# Reshaping a nanobody against a DUF2087 domain protein

Target, a DUF2087 domain-containing protein from Micrococcaceae: MGSLWQAAFAALQHSEFREGYAQLVLGTDPKSVDPEVLRRLESTGLLSVKNGQLAVNPEFFAQSLQLDQQAKPQGPTRYLRLEKLGMMPTNLRDRREVLSLICRRLFEPGKHYPEREVNSLLRVVSDDVSGLRRALVDGGLLARIPDGSSYWLTDSELSATP

Starting nanobody: QVQLQESGGGLVQPGGSLRLSCAASGRTVSTDSMSWFRQAPGKEREFVAVAFGRTGYTFYADSVQGRFTVSRDDAKNTVYLQMNSLKPEDTAVYYCAINVLYDYYGFEDYWGQGTQVTVSS

Here is the predicted structure of the unmutated complex.
Amino acid sequence: MGSLWQAAFAALQHSEFREGYAQLVLGTDPKSVDPEVLRRLESTGLLSVKNGQLAVNPEFFAQSLQLDQQAKPQGPTRYLRLEKLGMMPTNLRDRREVLSLICRRLFEPGKHYPEREVNSLLRVVSDDVSGLRRALVDGGLLARIPDGSSYWLTDSELSATP
Amino acid sequence: QVQLQESGGGLVQPGGSLRLSCAASGRTVSTDSMSWFRQAPGKEREFVAVAFGRTGYTFYADSVQGRFTVSRDDAKNTVYLQMNSLKPEDTAVYYCAINVLYDYYGFEDYWGQGTQVTVSS
């Protein structure tokens, strides 16, 4: 699910759209801006109509910040940034909730994984793969053969749903 | 899938009027910009008019300003182009287009098949 501020941000990374937006900020007549640039800027929410004239939307950024504030994640997702694990929680309950979410996102119930595949999956969410893998095993969320050749979700994760 | 179907073209004498319609299907177009373009034989396609979806603002090429009016009926998923005071140089195939924003950074233009407008004495 996307939002308009993300679409606006993505559009402004391209110089032609960024330049067109800047011209409108500086008060350039919209008729002198490429209609295709106007069309794309308008679709992102960056433009509005004031007094019958096409203009930049002065409320866009404030409204986007308010929507981002109201959409702050609750529960274990508050510890993830761009789908990556930030700092590991020190609270044991929060730690288990985050680790359980990670397990449910990355591993299939009933499937067994060699360590290299576990590492590849964990790399998606963390740069400290070995630390995360250890935390999952120590926390009882992943089980393994003692030599590390096979990993699987524990029974507690197969039935545990928030 | 998005589909656009233009209608209303035809042969008309200089000074006459025509009303083009473009019906969209496959998505609700109420937030999409809906545009008209035209292409005369041997020339590149050129912009004519746009009705923006989010703001409702209308914008016209200089060559048609004051003679053409673009409007939209979002309940019918349809955009119109009222063409008045037609001139021989308005002779072209007229195309409807919509600009669709898919997800955060996917922009797609969808085009109709076109409708011929011929202005001759």

The site centred on a target helix bearing Glu36, Arg39, Arg40, Glu42 and Ser43. The nanobody's CDR2 loop covered Glu42 and the neighbouring strand residues Val49 and Leu54, while CDR3 met the arginines and reached the target's N-terminal helix. Residues are numbered sequentially along each chain, not by an antibody scheme. All structures and outcomes here were computed, not measured.

## The charged helix and the neighbouring strands

The variant S35A+G53T+N99V+D109I was a poorer predicted binder than the starting design, which remained the baseline. In CDR3, Asn99 had rested against target Arg39, and Asp109 had formed a salt bridge with it. Binder Ser35 and Gly53 had only grazed the helix. The variant could not be placed reliably on the target. Losing the salt bridge was a plausible cause, but no swap could be singled out.

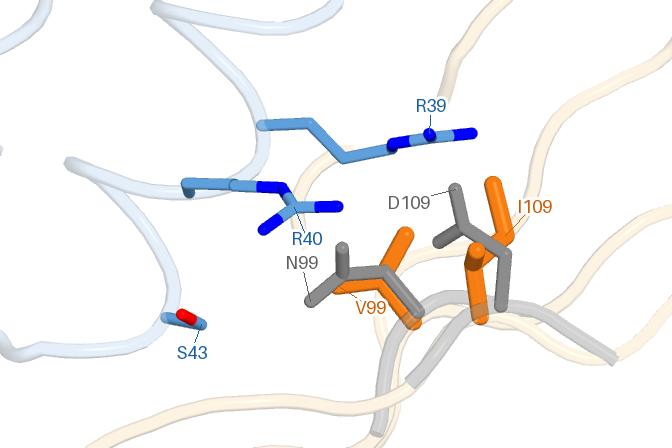
D109I and N99V are overlaid on the earlier pose near target Arg39, Arg40 and Ser43, with old side chains gray, new ones orange and target residues blue. In every panel, a dashed line is a polar contact in that particular model; the description keeps to bonds found in a majority of the models.

Y57L, in CDR2, was predicted to strengthen binding and became the baseline. Leucine touched the same target residues as tyrosine had, Val49, Gln53 and Leu54, suggesting that a smaller aliphatic side chain fitted this largely nonpolar patch better. Elsewhere, binder Ser33 gained a hydrogen bond to target Glu42 and binder Phe37 met Glu36, although binder Phe59 left Pro35.

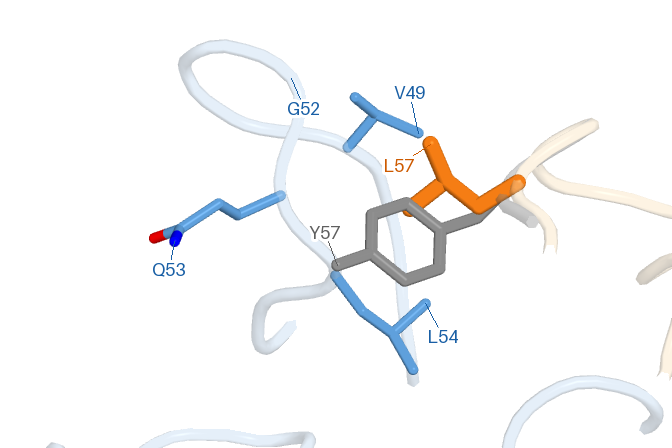
Y57L is shown beside target Val49, Gln53 and Leu54.

Predicted affinity increased with N99L, in CDR3, and the swap was kept. In the baseline, asparagine had touched target Arg40 and hydrogen-bonded to Ser43. Leucine lay against both Arg39 and Arg40 in a shifted pose, where binder Ser35 also hydrogen-bonded to Arg39. Arginine has a hydrocarbon stem beneath its charged tip, which may explain why leucine suited so charged a neighbourhood.

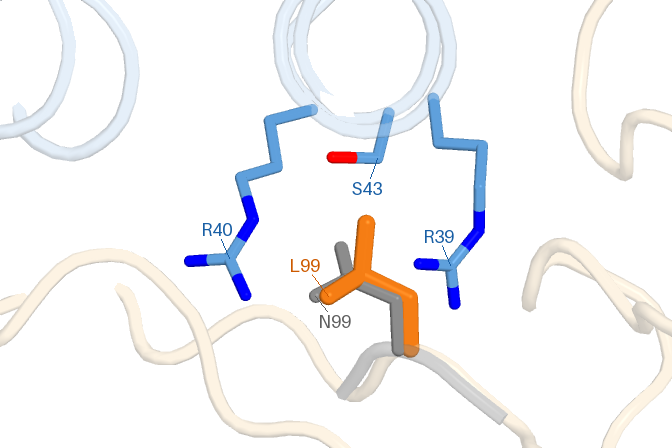
N99L is shown near target Arg39, Arg40 and Ser43, with the old binder overlaid on the new pose.

D109E was predicted to be severely damaging and was dropped. Binder Asp109 had formed salt bridges with target Arg39 and Arg40 while sitting close to the like-charged Glu36. Glutamate preserved the charge, yet no trustworthy pose emerged. Its extra methylene may have misplaced the carboxylate among these attracting and repelling neighbours.

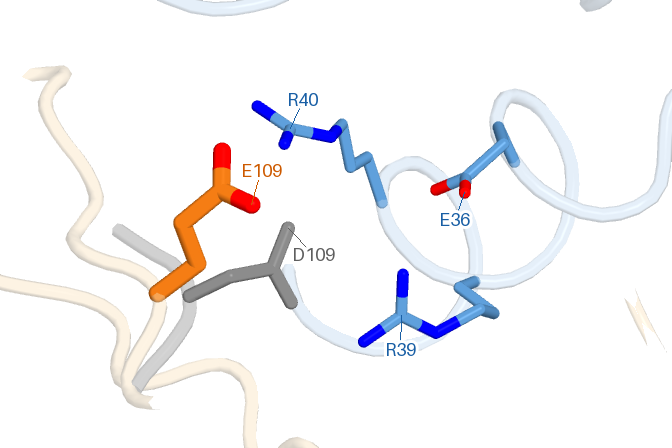
D109E is overlaid on the earlier pose near target Glu36, Arg39 and Arg40.

V29F+L57Y+L99E+G106P gave a much poorer predicted binder and was set aside. It removed both recently adopted leucines, one from the strands and one from the arginines, whereas binder Val29 and Gly106 had made no lasting contacts. Proline could also have distorted CDR3, but without a dependable model of the complex the cause stayed uncertain.

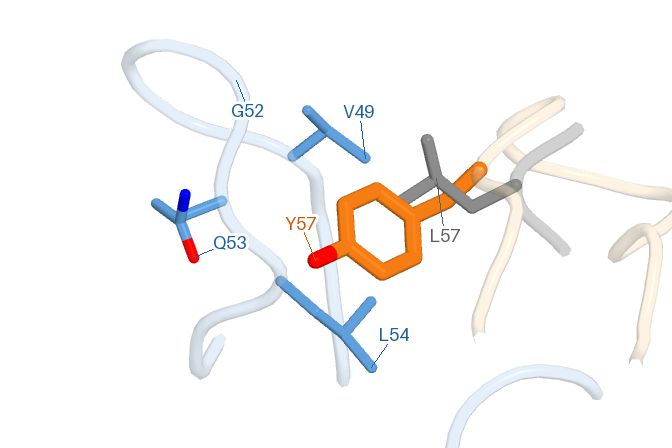
L57Y is shown beside target Val49, Gln53 and Leu54.

F59W, in CDR2, was predicted to be advantageous and joined the baseline. Both rings contacted target Pro30, Lys31, Leu38 and Leu54, so the larger indole probably covered the same surface more fully. The pose shifted, and binder Tyr104 gained a hydrogen bond to target Gln6.

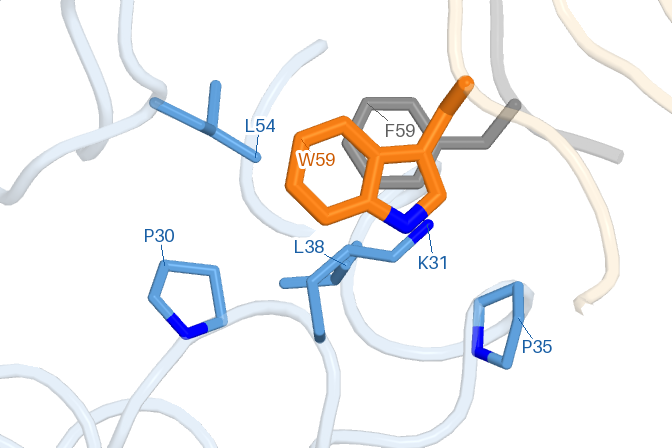
F59W is shown among target Pro30, Lys31, Leu38 and Leu54.

## CDR3 and CDR1 at the rim

The CDR3 swap E108Y was predicted to be tolerated, with no clear gain, and was not kept. Neither side chain held a consistent contact with the target. The pose moved, and binder Asp103 lost its backbone hydrogen bond to target Ala7 at no evident cost.

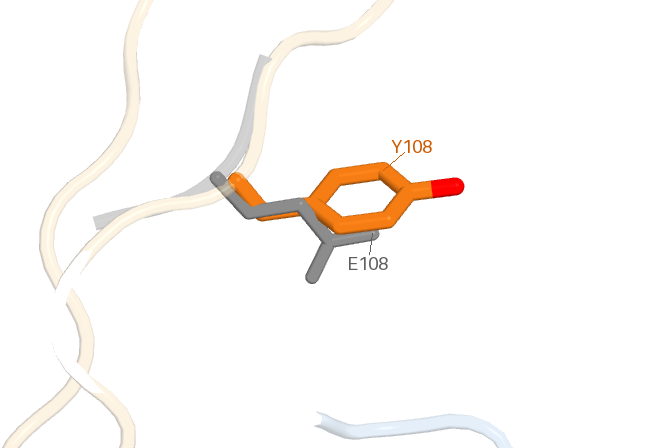
E108Y is shown with the old binder overlaid on the new pose and no target residue near enough to draw.

Y104F, also in CDR3, left predicted affinity about the same, so the baseline stood. Removing the hydroxyl ended the hydrogen bond to target Gln6, and the ring lost its packing there too. These contacts apparently contributed little.

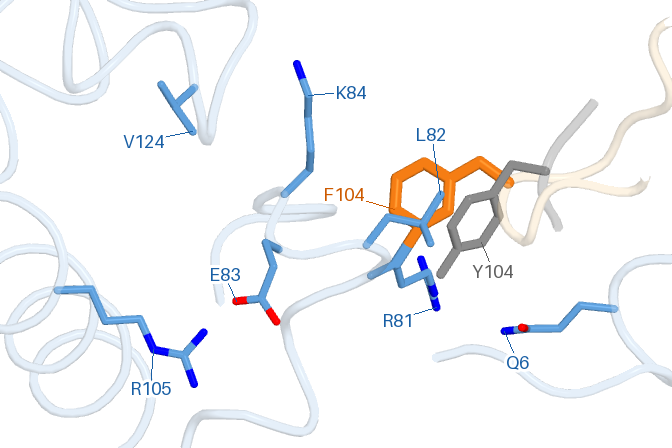
Y104F is shown with target residues including Gln6, Glu83 and Arg105.

In CDR1, D32N was predicted to be harmless but no improvement, and was left behind. Neither residue engaged the target steadily, which was consistent with the charge being dispensable. Elsewhere, binder Gln65 gained a hydrogen bond to target Lys31, while binder Arg54 lost one to the Ser43 backbone.

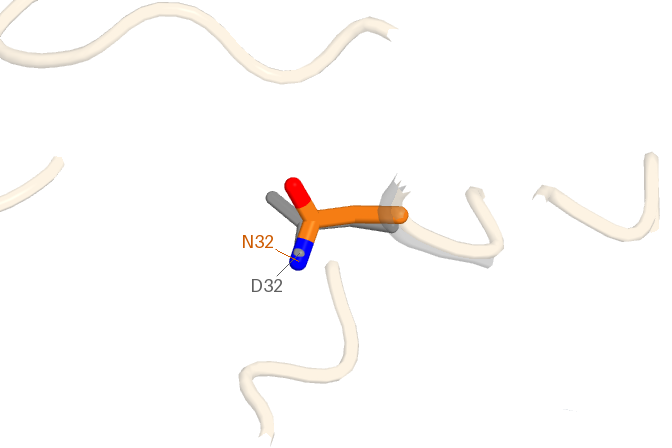
D32N is shown with no target residue near enough to draw.

V29D+Y104F+F107G+E108Y was predicted to be helpful, and all four swaps entered the baseline. Binder Phe107 had leaned on target Ala11 and Arg40, whereas glycine hydrogen-bonded to Arg40 through its backbone. Binder Phe104 now met target Arg105 instead of Gln6, and binder Tyr108 lay on the target loop at Pro109 and Gly110, with binder Tyr102 also reaching Pro109. Position 29 still had no stable contact.

Since Y104F and E108Y had each been neutral alone, one reading was that the flexible glycine let CDR3 bring its rings onto new surface. Neither F107G nor V29D was tested alone, however, so the credit belonged to the combination.

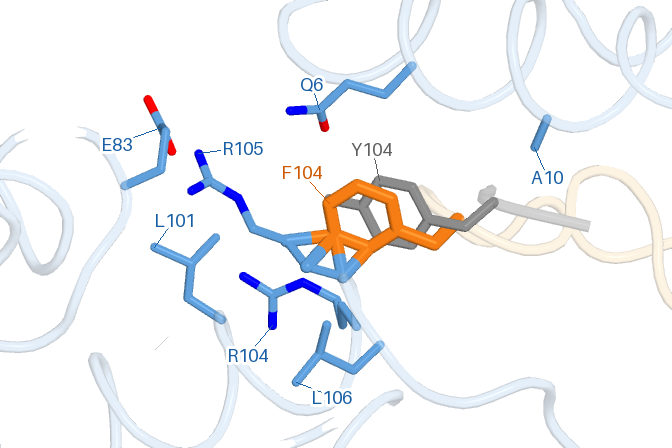
Y104F is shown with target residues including Gln6, Arg104 and Arg105.

## The surroundings of Glu42 and the CDR3 contacts

Predicted affinity decreased sharply with T55L+W59A+Y102F+F104W, which was discarded. Binder Leu55 kept a backbone hydrogen bond to target Glu42 but lacked the hydroxyl for threonine's side-chain bond. Ala59 no longer reached the patch that tryptophan had covered. In CDR3, ring 102 moved from target Pro109 to Leu158, and ring 104 from Arg105 to Arg104. The CDR2 losses were likely contributors, though their shares were unknown.

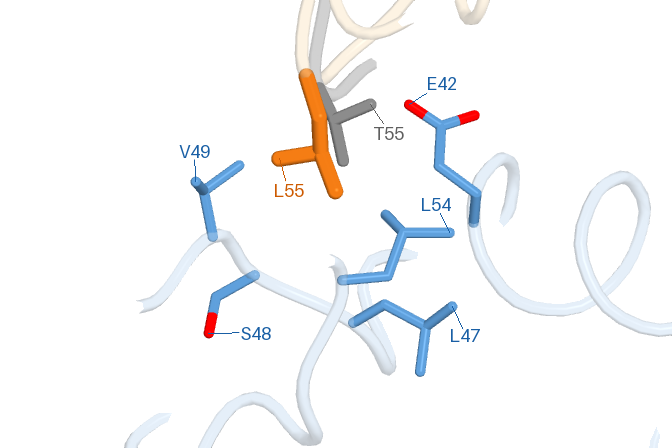
T55L is shown beside target Glu42, Leu47, Ser48 and Val49.

S33T+R54S+G106R+Y108Q was predicted to be very harmful, leaving the baseline unchanged. Binder Ser33 and Arg54 had made hydrogen bonds at target Glu42 and Ser43, and binder Tyr108 had covered Pro109 and Gly110. Binder Gly106 had just brushed target Ala7 and Ala10, where arginine might not fit. No reliable pose was found to distinguish among these possible causes.

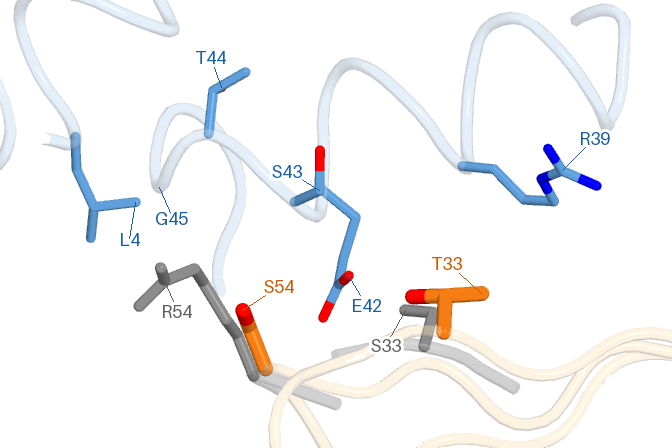
R54S and S33T are shown with target Leu4, Arg39, Glu42 and Ser43.

R54K+L99V+L101Y+Y108G was predicted to weaken binding greatly and was not adopted. In a shifted pose, binder Lys54 lacked arginine's contact with target Leu4 and its hydrogen bond to the Ser43 backbone, and binder Gly108 lost the Pro109 loop. Val99 retained leucine's partners. Binder Tyr101 left target Ser43 and Thr44 and hydrogen-bonded to the backbone of Ser3 and Leu4, but these new bonds evidently did not offset the losses.

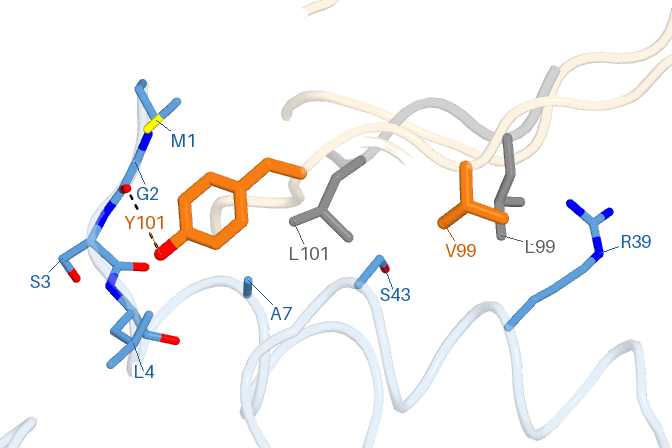
L101Y and L99V are shown with target Ser3, Leu4, Ala7, Arg39 and Ser43.

G53D, in CDR2, made a far poorer predicted binder and was rejected. Like glycine, aspartate only skimmed target Glu42, but the pose shifted and CDR3's rings lost contacts with target Arg105, Glu108 and Pro109. Repulsion between the two acids, or strain in a turn suited to glycine, could have moved the whole nanobody.

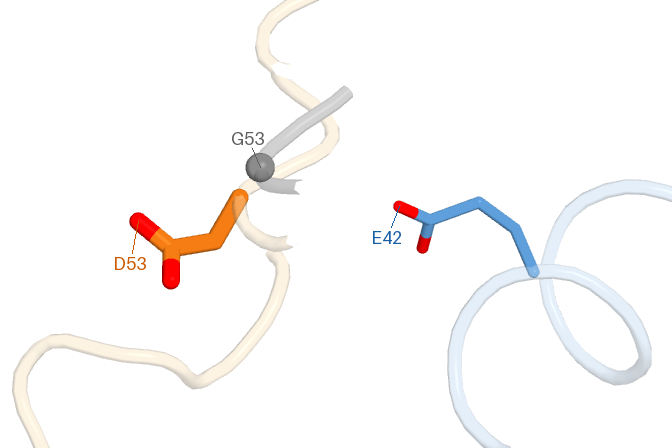
G53D is shown beside target Glu42.

L57Y+W59F+F104Y+G107F was predicted to be strongly damaging, and the baseline held. All four swaps restored starting residues. Binder Tyr57 kept the strand contacts, but Phe59 fell short of target Leu54. Binder Tyr104 moved from target Arg105 to Ser3 and Ala7, and Phe107 traded the backbone bond to Arg40 for packing. The result agreed with the earlier gains without separating their contributions.

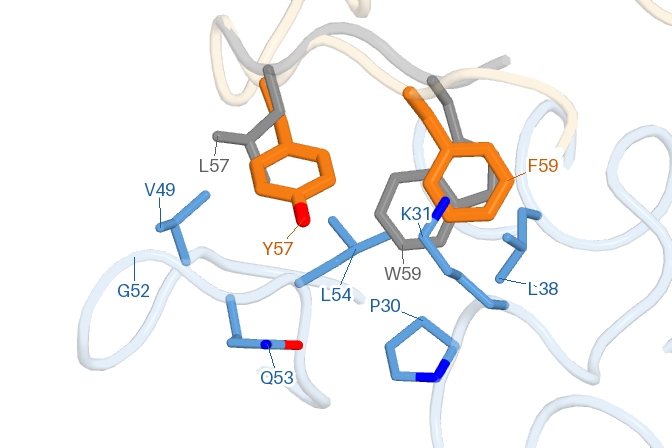
W59F and L57Y are shown with target Pro30, Lys31, Leu38, Val49 and Leu54.

## The whole interface

The best design carried V29D+Y57L+F59W+N99L+Y104F+F107G+E108Y. It was a far better predicted binder than the start, with a confidently modelled interface.

Its sequence: QVQLQESGGGLVQPGGSLRLSCAASGRTDSTDSMSWFRQAPGKEREFVAVAFGRTGLTWYADSVQGRFTVSRDDAKNTVYLQMNSLKPEDTAVYYCAILVLYDFYGGYDYWGQGTQVTVSS

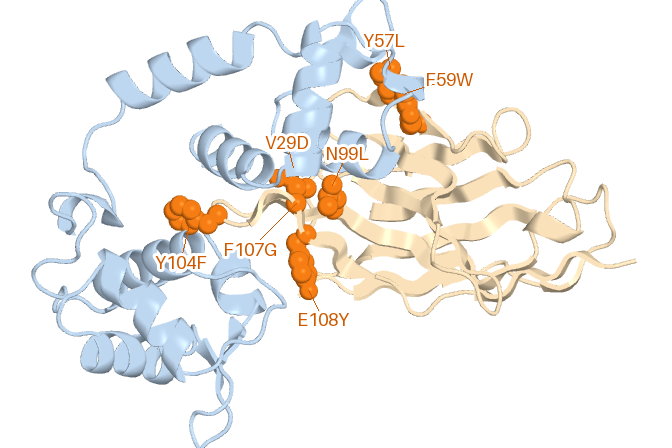
The final complex is shown with the target pale blue, the binder pale orange and side chains that differ from the start as orange spheres.

The predictions favored nonpolar packing around well-placed polar contacts. Single swaps gave the firmest evidence: on the binder, leucine at 57 against the strands, tryptophan at 59 over target Leu38 and Leu54, leucine at 99 along Arg39 and Arg40, aspartate at 109 to pair with those arginines, and glycine at 53 beside Glu42.

With support only from combined swaps, they also favored keeping binder Ser33, Arg54 and Thr55 as hydrogen-bonding partners around target Glu42, and a CDR3 with Gly107 and aromatic rings reaching target Arg105 and Pro109. They argued against lengthening Asp109 to glutamate, placing aspartate at 53, and combinations that stripped CDR2's hydrogen bonds or the rings at 59 and 108.